Researcher: The site on this Peribacillus NUMOD4 domain-containing protein mixes hydrophobic, polar and charged side chains across strands and loops. A binder has to cover the greasy parts while replacing the hydrogen bonds that buried polar groups would make with water.

The target is: MRENREEKWYPITGYDQKCDISNFGRVRELRGSSYIDITHVQNAGKSYVYLSKDGKNMLKNIAPLQKRFIKEGE

The starting antibody Fv is: VH: QVQLQESGPGLVKPSETLSLTCTVSGGSISSYSWSWIRQPPGKGLEWIGYIYYSGSTYYNPSLKSRVTISVDTAKNQFSLNLNSVTAADTAVYYCARGLTIKTRNGNRIYGLDVWGQGTPVTVSS VL: DIVMTQSPLSLPVTPGEPASMSCRSSQSLQTRNYILFLDWYLQKPGQSPQLLIYLALFQASGVSDRFSGSGSGTNFTLKISRVEAEDVGVYYCMQSRNDSFTFGPGTKVDIK

Modelled complex:
């Protein structure tokens, strides 16, 4: 039986700390004073999210984002 | 390796009902949407409607009064009935599978990723 | 009801050259989460349509990397980096942003 993990959020650099990814792979964006959850899209067995920077939609693969921003062991 | 195959009569008389069935093989009808699309000779594609595997239906407004789409999960099939046909309903009829994505307003459908071969239907006396 | 337009309606091409076509919608196909409910289909002569690009940006399974999609809001582009003879056919865009799906009129791609 695994111990329960607490969800922890880490900023995704390059988005003025408006976008975070969690150790569970969830992504959120700050809009005003509240966060919007960003829906995952599946493609070829991989999960993606759209993020907007400078008015352009950019597609980001979840797995590399988690590896880059989530501390090992979380 | 999901495959879709349309079946039904190729010739239908005016004022009668066009009935088509799409058989799904190599996969289950669950967790997807199922569309009917038609293409009149020499013309573009026209979406007729879709049915969500749960039974919810959505129809092209121009056809809504004449269309019924249904699903039979036990037979792994979905069907089209188009009432009161005229020569304008002559077309190749396709069935197709739609992918789904979860949104805050429920599931949304996209990407018709598997299509049947199409079945030509002529409406003529 | 969302109206879809495509340009050009006819696109003569030469094998080996790049090609590009556009699709416009009367309303935004973009959600608040930036999902783009726009697909591209190719119908080769005598065949069923096949999905090329879904959600504006993703290549469908088995589709050559010569095909790419781009766009946002109401304006979308399909590009072929290097045309091949088997790319001949009619290219349709389709919106699925609401419950009433609408195809564009198609761009017919032919060899010059």
């Amino acid at each position: 039986m695994r111990e329960n993990r607490e969800e922890k959020w880490y900023p995704i650099t390059g988005y003025d700390q408006k976008c975070d990814i969690s150790n569970f792979g969830r992504v959120r964006e700050l809009r005003g004073s509240s966060y919007i959850d960003i829906t995952h899209v599946q493609n070829a067995g991989k999960s993606y999210v759209y993020l907007s920077k400078d008015g352009k939609n950019m597609l980001k693969n979840i797995a590399p984002l988690q590896k880059r921003f989530i501390k090992e062991g979380e | 390796q999901v495959q879709l195959q349309e079946s039904g009569p190729g010739l239908v008389k005016p004022s009668e009902t066009l009935s088509l069935t799409c058989t799904v093989s190599g996969g289950s009808i669950s967790s997807y949407s199922w569309s009917w699309i038609r293409q009149p000779p020499g013309k573009g594609l026209e979406w007729i409607g879709y049915i969500y595997y749960s039974g919810s239906t959505y129809y092209n407004p121009s056809l809504k009064s004449r269309v019924t789409i249904s699903v039979d999960t036990a037979k792994n099939q979905f069907s089209l009935n188009l009432n009161s046909v005229t020569a304008a309903d002559t077309a190749v009829y396709y069935c197709a599978r739609g992918l789904t994505i979860k949104t805050r307003n429920g599931n949304r459908i996209y990407g018709l990723d598997v299509w049947g071969q199409g079945t030509p239907v002529t409406v003529s006396s | 009801d969302i109206v879809m337009t495509q340009s050009p309606l006819s696109l003569p091409v030469t094998p080996g050259e790049p090609a590009s076509m556009s699709c416009r919608s009367s309303q935004s196909l973009q959600t608040r989460n930036y999902i783009l409910f726009l697909d591209w289909y190719l119908q080769k002569p005598g065949q069923s349509p096949q999905l090329l690009i879904y959600l504006a940006l993703f290549q469908a399974s088995g589709v050559s990397d010569r095909f790419s999609g781009s766009g946002s809001g109401t304006n979308f582009t399909l590009k072929i980096s290097r045309v091949e003879a088997e790319d001949v056919g009619v290219y349709y865009c389709m919106q699925s942003r609401n419950d009433s799906f609408t195809f564009g009129p198609g761009t017919k791609v032919d060899i010059k």

Modeller: All structures and binding outcomes here are computed, not measured. Residues labelled heavy or light are the antibody's, numbered sequentially along each chain.

Researcher: Would light p.Asn33Ser, in CDR-L1, make the binder better?

Modeller: The asparagine's contacts are unknown, since the starting design has no reliable placement. Probably, yes, and this mutant becomes the current lead. Serine sits against target Ile38 and Thr39, hydrogen-bonding to the latter's backbone and side chain. Its small hydroxyl side chain likely allows a close approach.

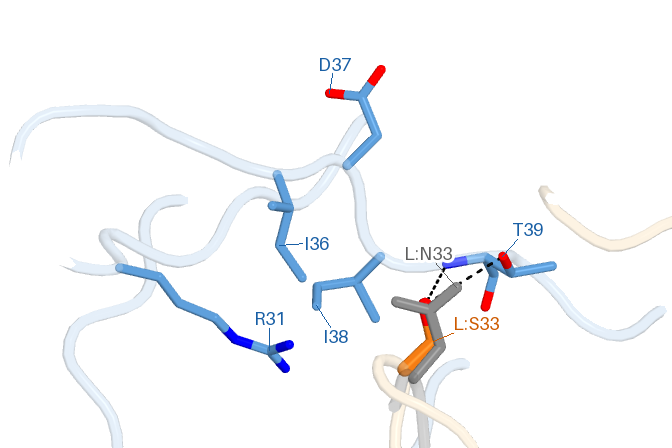
Light p.Asn33Ser is shown near target Ile38 and Thr39, with the old side chain gray, the new orange and target residues blue. Only one of the repeated predictions is pictured each time, with dashes for its possible hydrogen bonds; the text goes by what most predictions agree on, which may be fewer bonds.

Researcher: How would you classify light p.Tyr34His?

Modeller: Tyrosine touches target Gln17, Glu29 and Tyr50, hydrogen-bonding to Glu29 and, through its own backbone, Asn57. The edit is predicted to be neutral and is not kept. Histidine bonds to target Glu29 and Arg31 and touches Tyr50 and Ser52, so one polar ring apparently substitutes for another.

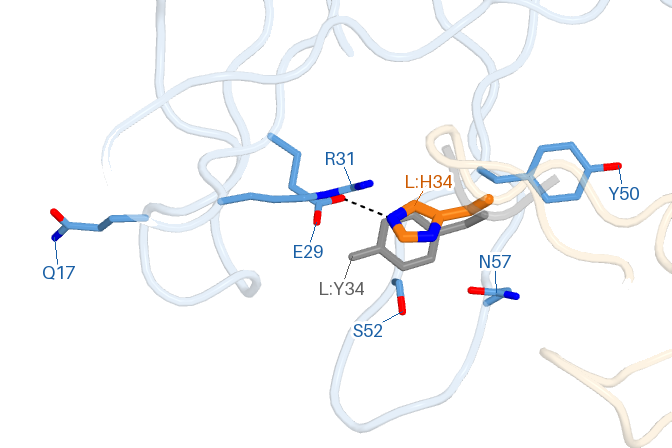
Light p.Tyr34His is shown with target Glu29, Arg31, Tyr50 and Ser52.

Researcher: Where does light p.Ser33Thr/p.Leu57Ile land relative to the current lead?

Modeller: Serine holds target Ile38 and Thr39, while the CDR-L2 leucine meets Tyr50, Asn57 and Leu59. The prediction lands below it, with no dependable pose. Both replacements branch near the backbone and may fit awkwardly, but their effects cannot be separated.

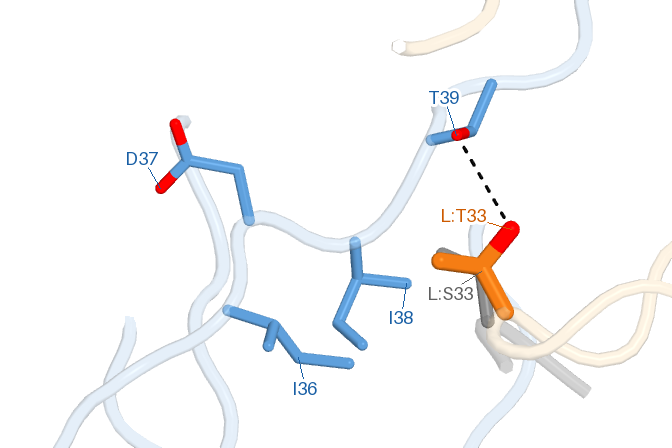
Light p.Ser33Thr is shown with target Ile38 and Thr39.

Researcher: Is light p.Ser33Trp good or bad news for binding?

Modeller: It removes the hydroxyl beside target Thr39. Very bad news: predicted binding suffers greatly, and placement becomes uncertain. An indole is probably too bulky here.

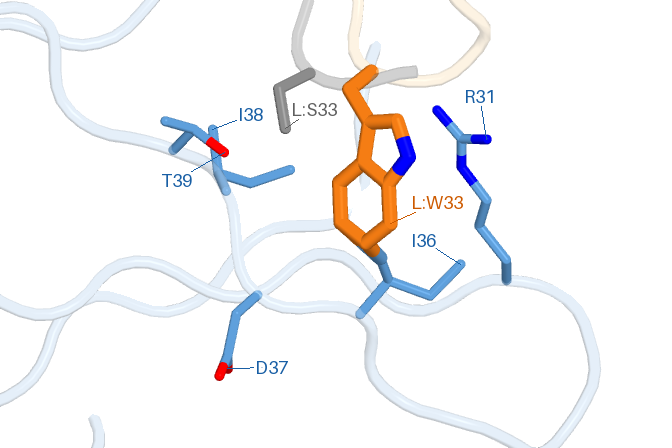
Light p.Ser33Trp is shown with target Arg31, Ile38 and Thr39.

Researcher: Would swapping the current lead for light p.Leu36Phe/p.Tyr54Asn be an improvement?

Modeller: Leucine touches target Tyr50 and Asn57, and the framework tyrosine hydrogen-bonds to target Asn43. No, a large predicted setback, without a trustworthy pose. Phenylalanine may crowd its neighbours, asparagine may fall short of the bond, or both.

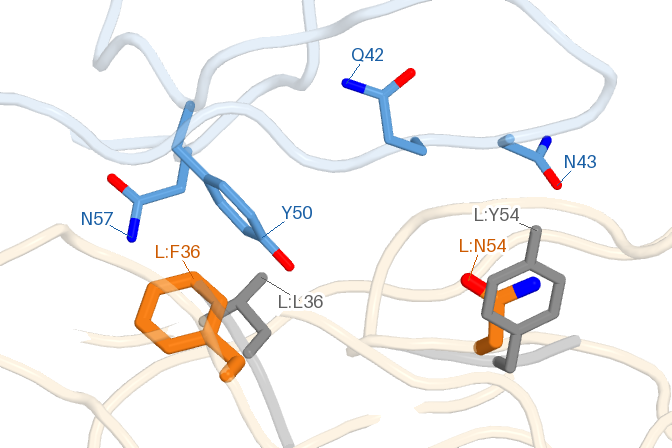
Light p.Leu36Phe/p.Tyr54Asn is shown with target Asn43, Tyr50 and Asn57.

Researcher: What happens to binding with light p.Ser33Ile/p.Leu57Ile?

Modeller: Serine bonds to target Thr39, and leucine rests on Tyr50, Asn57 and Leu59. Modelled binding deteriorates sharply, leaving new contacts uncertain. Isoleucine cannot replace serine's hydroxyl, though the reshaped leucine position may contribute too.

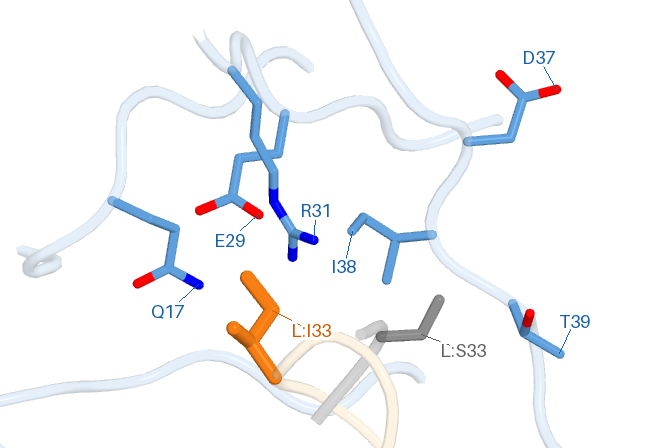
Light p.Ser33Ile is overlaid on the earlier pose near target Ile38 and Thr39.

Researcher: Would light p.Ile35Phe make the binder better?

Modeller: Isoleucine nestles against target Thr39, Val41 and Tyr50. Probably not; it looks far worse and cannot be placed reliably. A flat ring may not fit where the branched chain does.

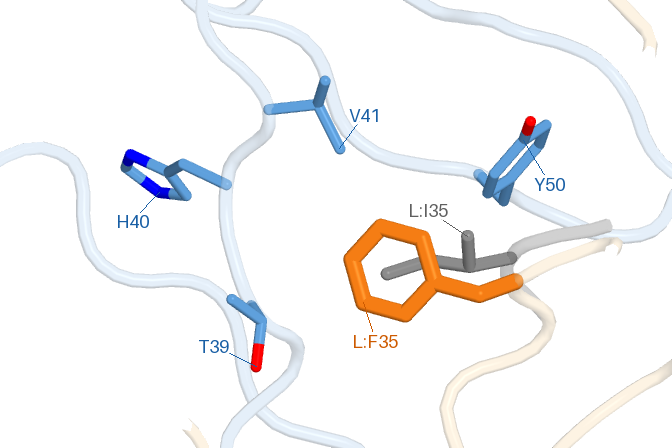
Light p.Ile35Phe is shown with target Thr39, Val41 and Tyr50.

Researcher: Is light p.Phe58Tyr affinity-enhancing, affinity-reducing or neutral?

Modeller: This CDR-L2 ring contacts target Val41, Asn43, Tyr48, Tyr50 and Leu59. The edit is predicted to be strongly affinity-reducing, and no clear pose emerges. The added hydroxyl may clash or be costly to bury in this largely hydrophobic patch.

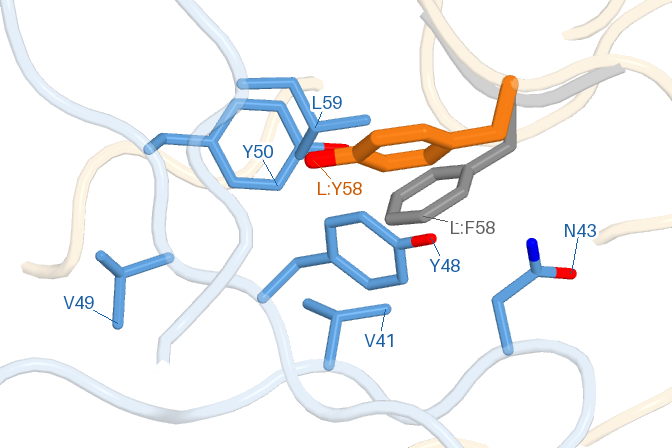
Light p.Phe58Tyr is overlaid on the earlier pose near target Val41, Tyr48 and Tyr50.

Researcher: Where does light p.Ile35Trp land against the current lead?

Modeller: It replaces the isoleucine lying on target Thr39, Val41 and Tyr50. The prediction falls far below, with unresolved contacts. Together with the phenylalanine mutant, this suggests too little room for aromatics.

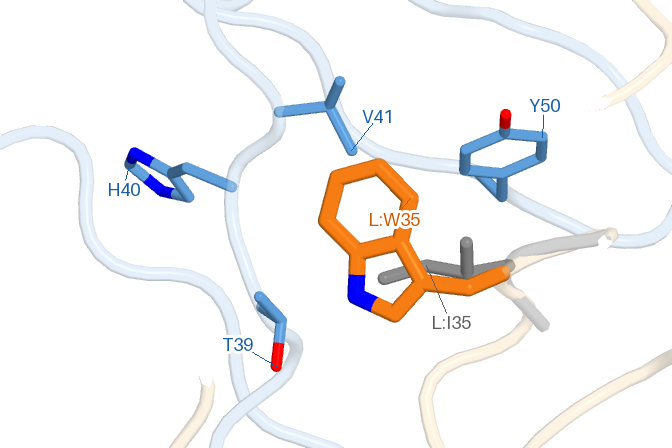
Light p.Ile35Trp is overlaid on the earlier pose near target Thr39, Val41 and Tyr50.

Researcher: Is heavy p.Leu99Ile/p.Arg104Thr good or bad news?

Modeller: Neither CDR-H3 residue touches the target consistently. Good news: predicted binding rises, and both edits join the current lead. The replacements also lack steady contacts, so contacts do not explain the gain, and neither edit can take sole credit.

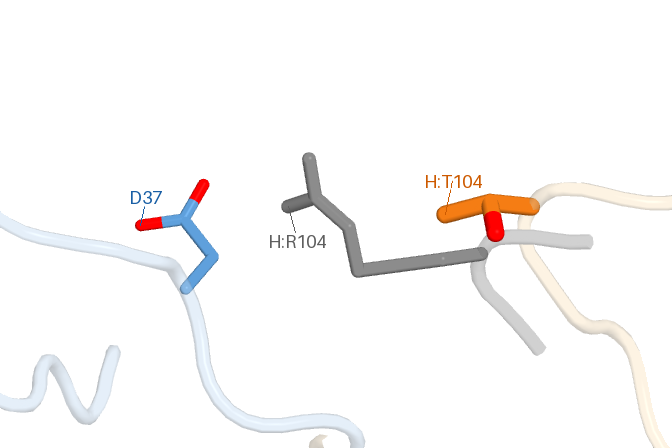
Heavy p.Arg104Thr is shown with target Asp37.

Researcher: Would switching to light p.Gln30Glu improve on that?

Modeller: Glutamine only grazes target Asn57. No, the prediction is a lateral change, so glutamine stays. Glutamate gains a hydrogen bond to that asparagine, perhaps offset by the cost of desolvating its charge.

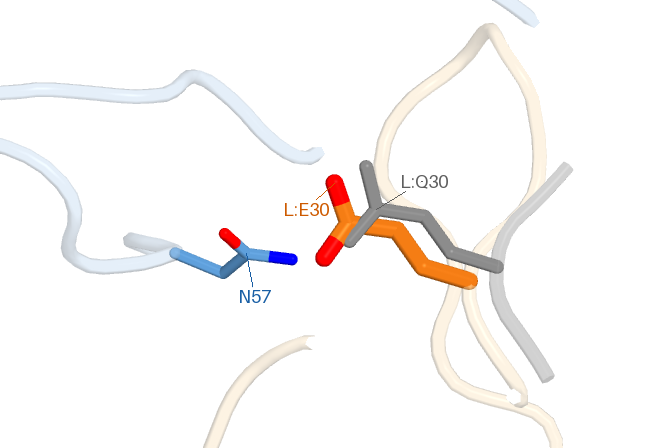
Light p.Gln30Glu is shown with target Asn57.

Researcher: What happens when the binder carries light p.Tyr34Gly?

Modeller: In the current lead, tyrosine touches target Gln17 and Glu29 and hydrogen-bonds to Glu29 and Arg31. Computed binding drops steeply, with no convincing pose. Unlike histidine, glycine offers no ring or side-chain bonds, and it may loosen the loop.

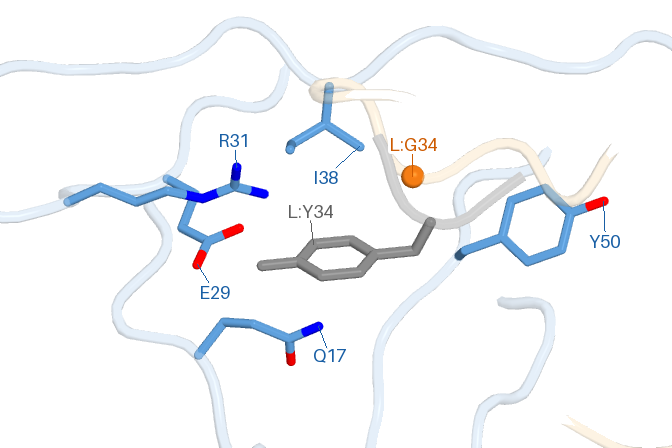
Light p.Tyr34Gly is shown with target Gln17, Glu29 and Arg31.

Researcher: Would light p.Ser33Asn/p.Phe58Asn make a better binder?

Modeller: Serine engages target Ile38 and Thr39, while phenylalanine covers the patch around Tyr48 and Tyr50. Probably not; it looks much worse, and its placement is doubtful. Undoing the earlier serine gain and removing a hydrophobic ring could both contribute.

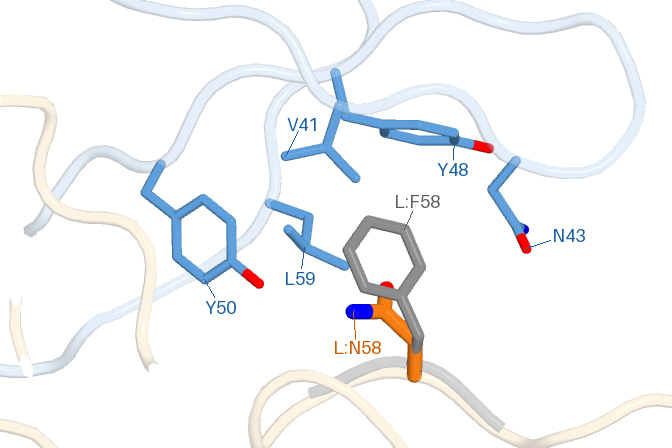
Light p.Phe58Asn is overlaid on the earlier pose near target Tyr48, Tyr50 and Leu59.

Researcher: How would you classify light p.Thr31Asp?

Modeller: This CDR-L1 threonine has no persistent target contact. The edit is predicted to be affinity-enhancing and enters the current lead. Aspartate has no steady partner either, and light Tyr34 loses its bond to target Arg31. Contacts leave the gain unexplained, though longer-range electrostatics might play a part.

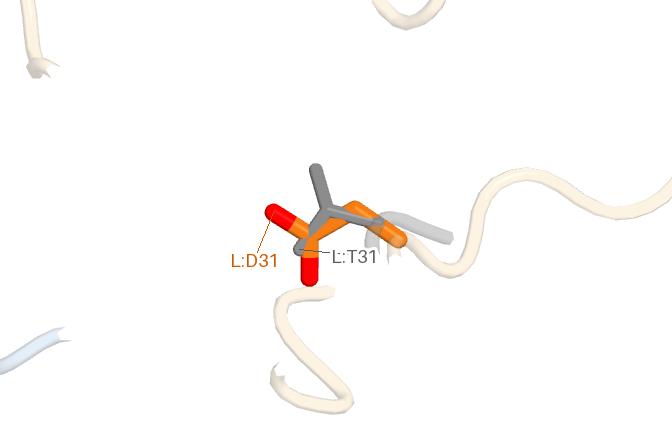
Light p.Thr31Asp is shown with no target residue close enough to draw.

Researcher: Where does light p.Gln30Glu land on this background?

Modeller: Glutamine now hydrogen-bonds to target Asn57. The prediction is far below the current lead. Glutamate keeps that bond, but light Leu57 loses target Asn57 and Met58, light Tyr34 trades target Gln17 for Leu51, and heavy Ile101 gains target Thr39. Repulsion from neighbouring light Asp31 may shift the loop, which would explain why the same edit looks neutral beside threonine.

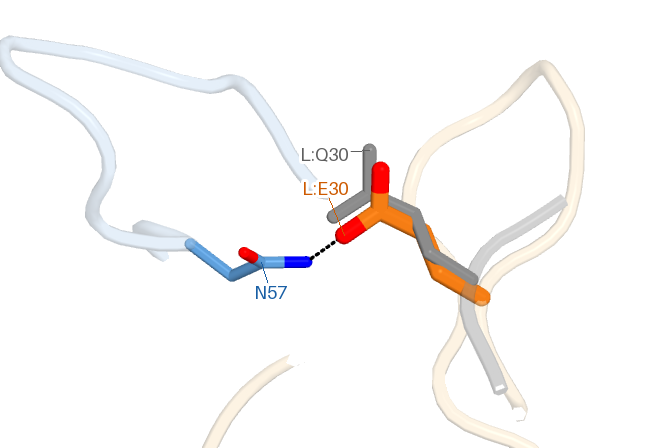
Light p.Gln30Glu is shown beside target Asn57.

Researcher: Is light p.Leu57Lys good or bad news?

Modeller: Leucine lies against target Tyr50, Asn57, Met58 and Leu59. Bad news: expected binding suffers heavily, and no reliable pose remains. Lysine probably brings an unpaired charge onto a mostly nonpolar surface.

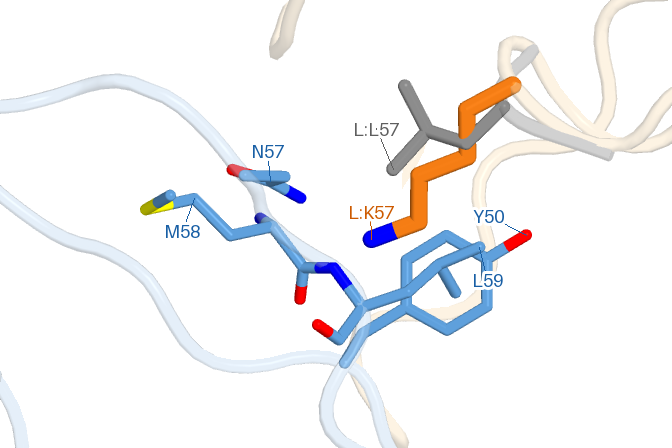
Light p.Leu57Lys is overlaid on the earlier pose near target Tyr50, Asn57, Met58 and Leu59.

Researcher: Which design is best overall?

Modeller: The one combining light p.Thr31Asp/p.Asn33Ser with heavy p.Leu99Ile/p.Arg104Thr. It is predicted to bind far better than the start, with a confidently modelled interface.

Its sequence is: VH: QVQLQESGPGLVKPSETLSLTCTVSGGSISSYSWSWIRQPPGKGLEWIGYIYYSGSTYYNPSLKSRVTISVDTAKNQFSLNLNSVTAADTAVYYCARGITIKTTNGNRIYGLDVWGQGTPVTVSS VL: DIVMTQSPLSLPVTPGEPASMSCRSSQSLQDRSYILFLDWYLQKPGQSPQLLIYLALFQASGVSDRFSGSGSGTNFTLKISRVEAEDVGVYYCMQSRNDSFTFGPGTKVDIK

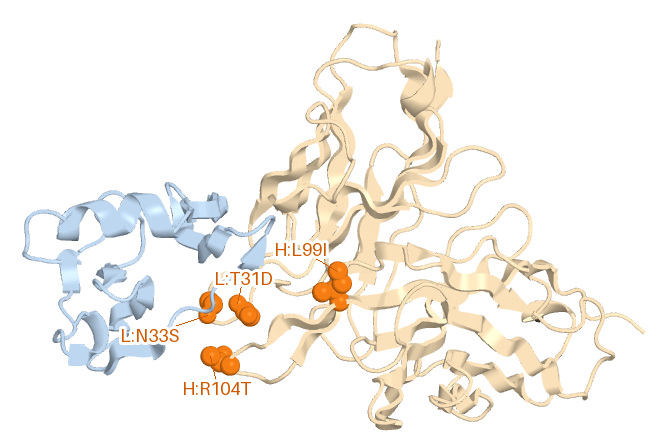
The final complex shows the target pale blue, the binder pale orange and side chains that differ from the start as orange spheres.

Researcher: What does this target want from a binder?

Modeller: The predictions favor an interface carried mainly by the light chain. In CDR-L1, that means small, hydrogen-bonding light Ser33 against target Thr39, a polar ring at light position 34 facing target Glu29, and aliphatic light Ile35 and Leu36 around target Tyr50. In CDR-L2, they favor nonpolar light Leu57 and Phe58 over target Tyr50 and Leu59, with nearby framework light Tyr54 bonding to target Asn43.

They also favor light Asp31 and the paired heavy edits, despite their lack of steady contacts. They disfavor bulk at light positions 33 and 35, glycine at 34, lysine at 57, an added hydroxyl at 58, and acidic side chains at both 30 and 31 together.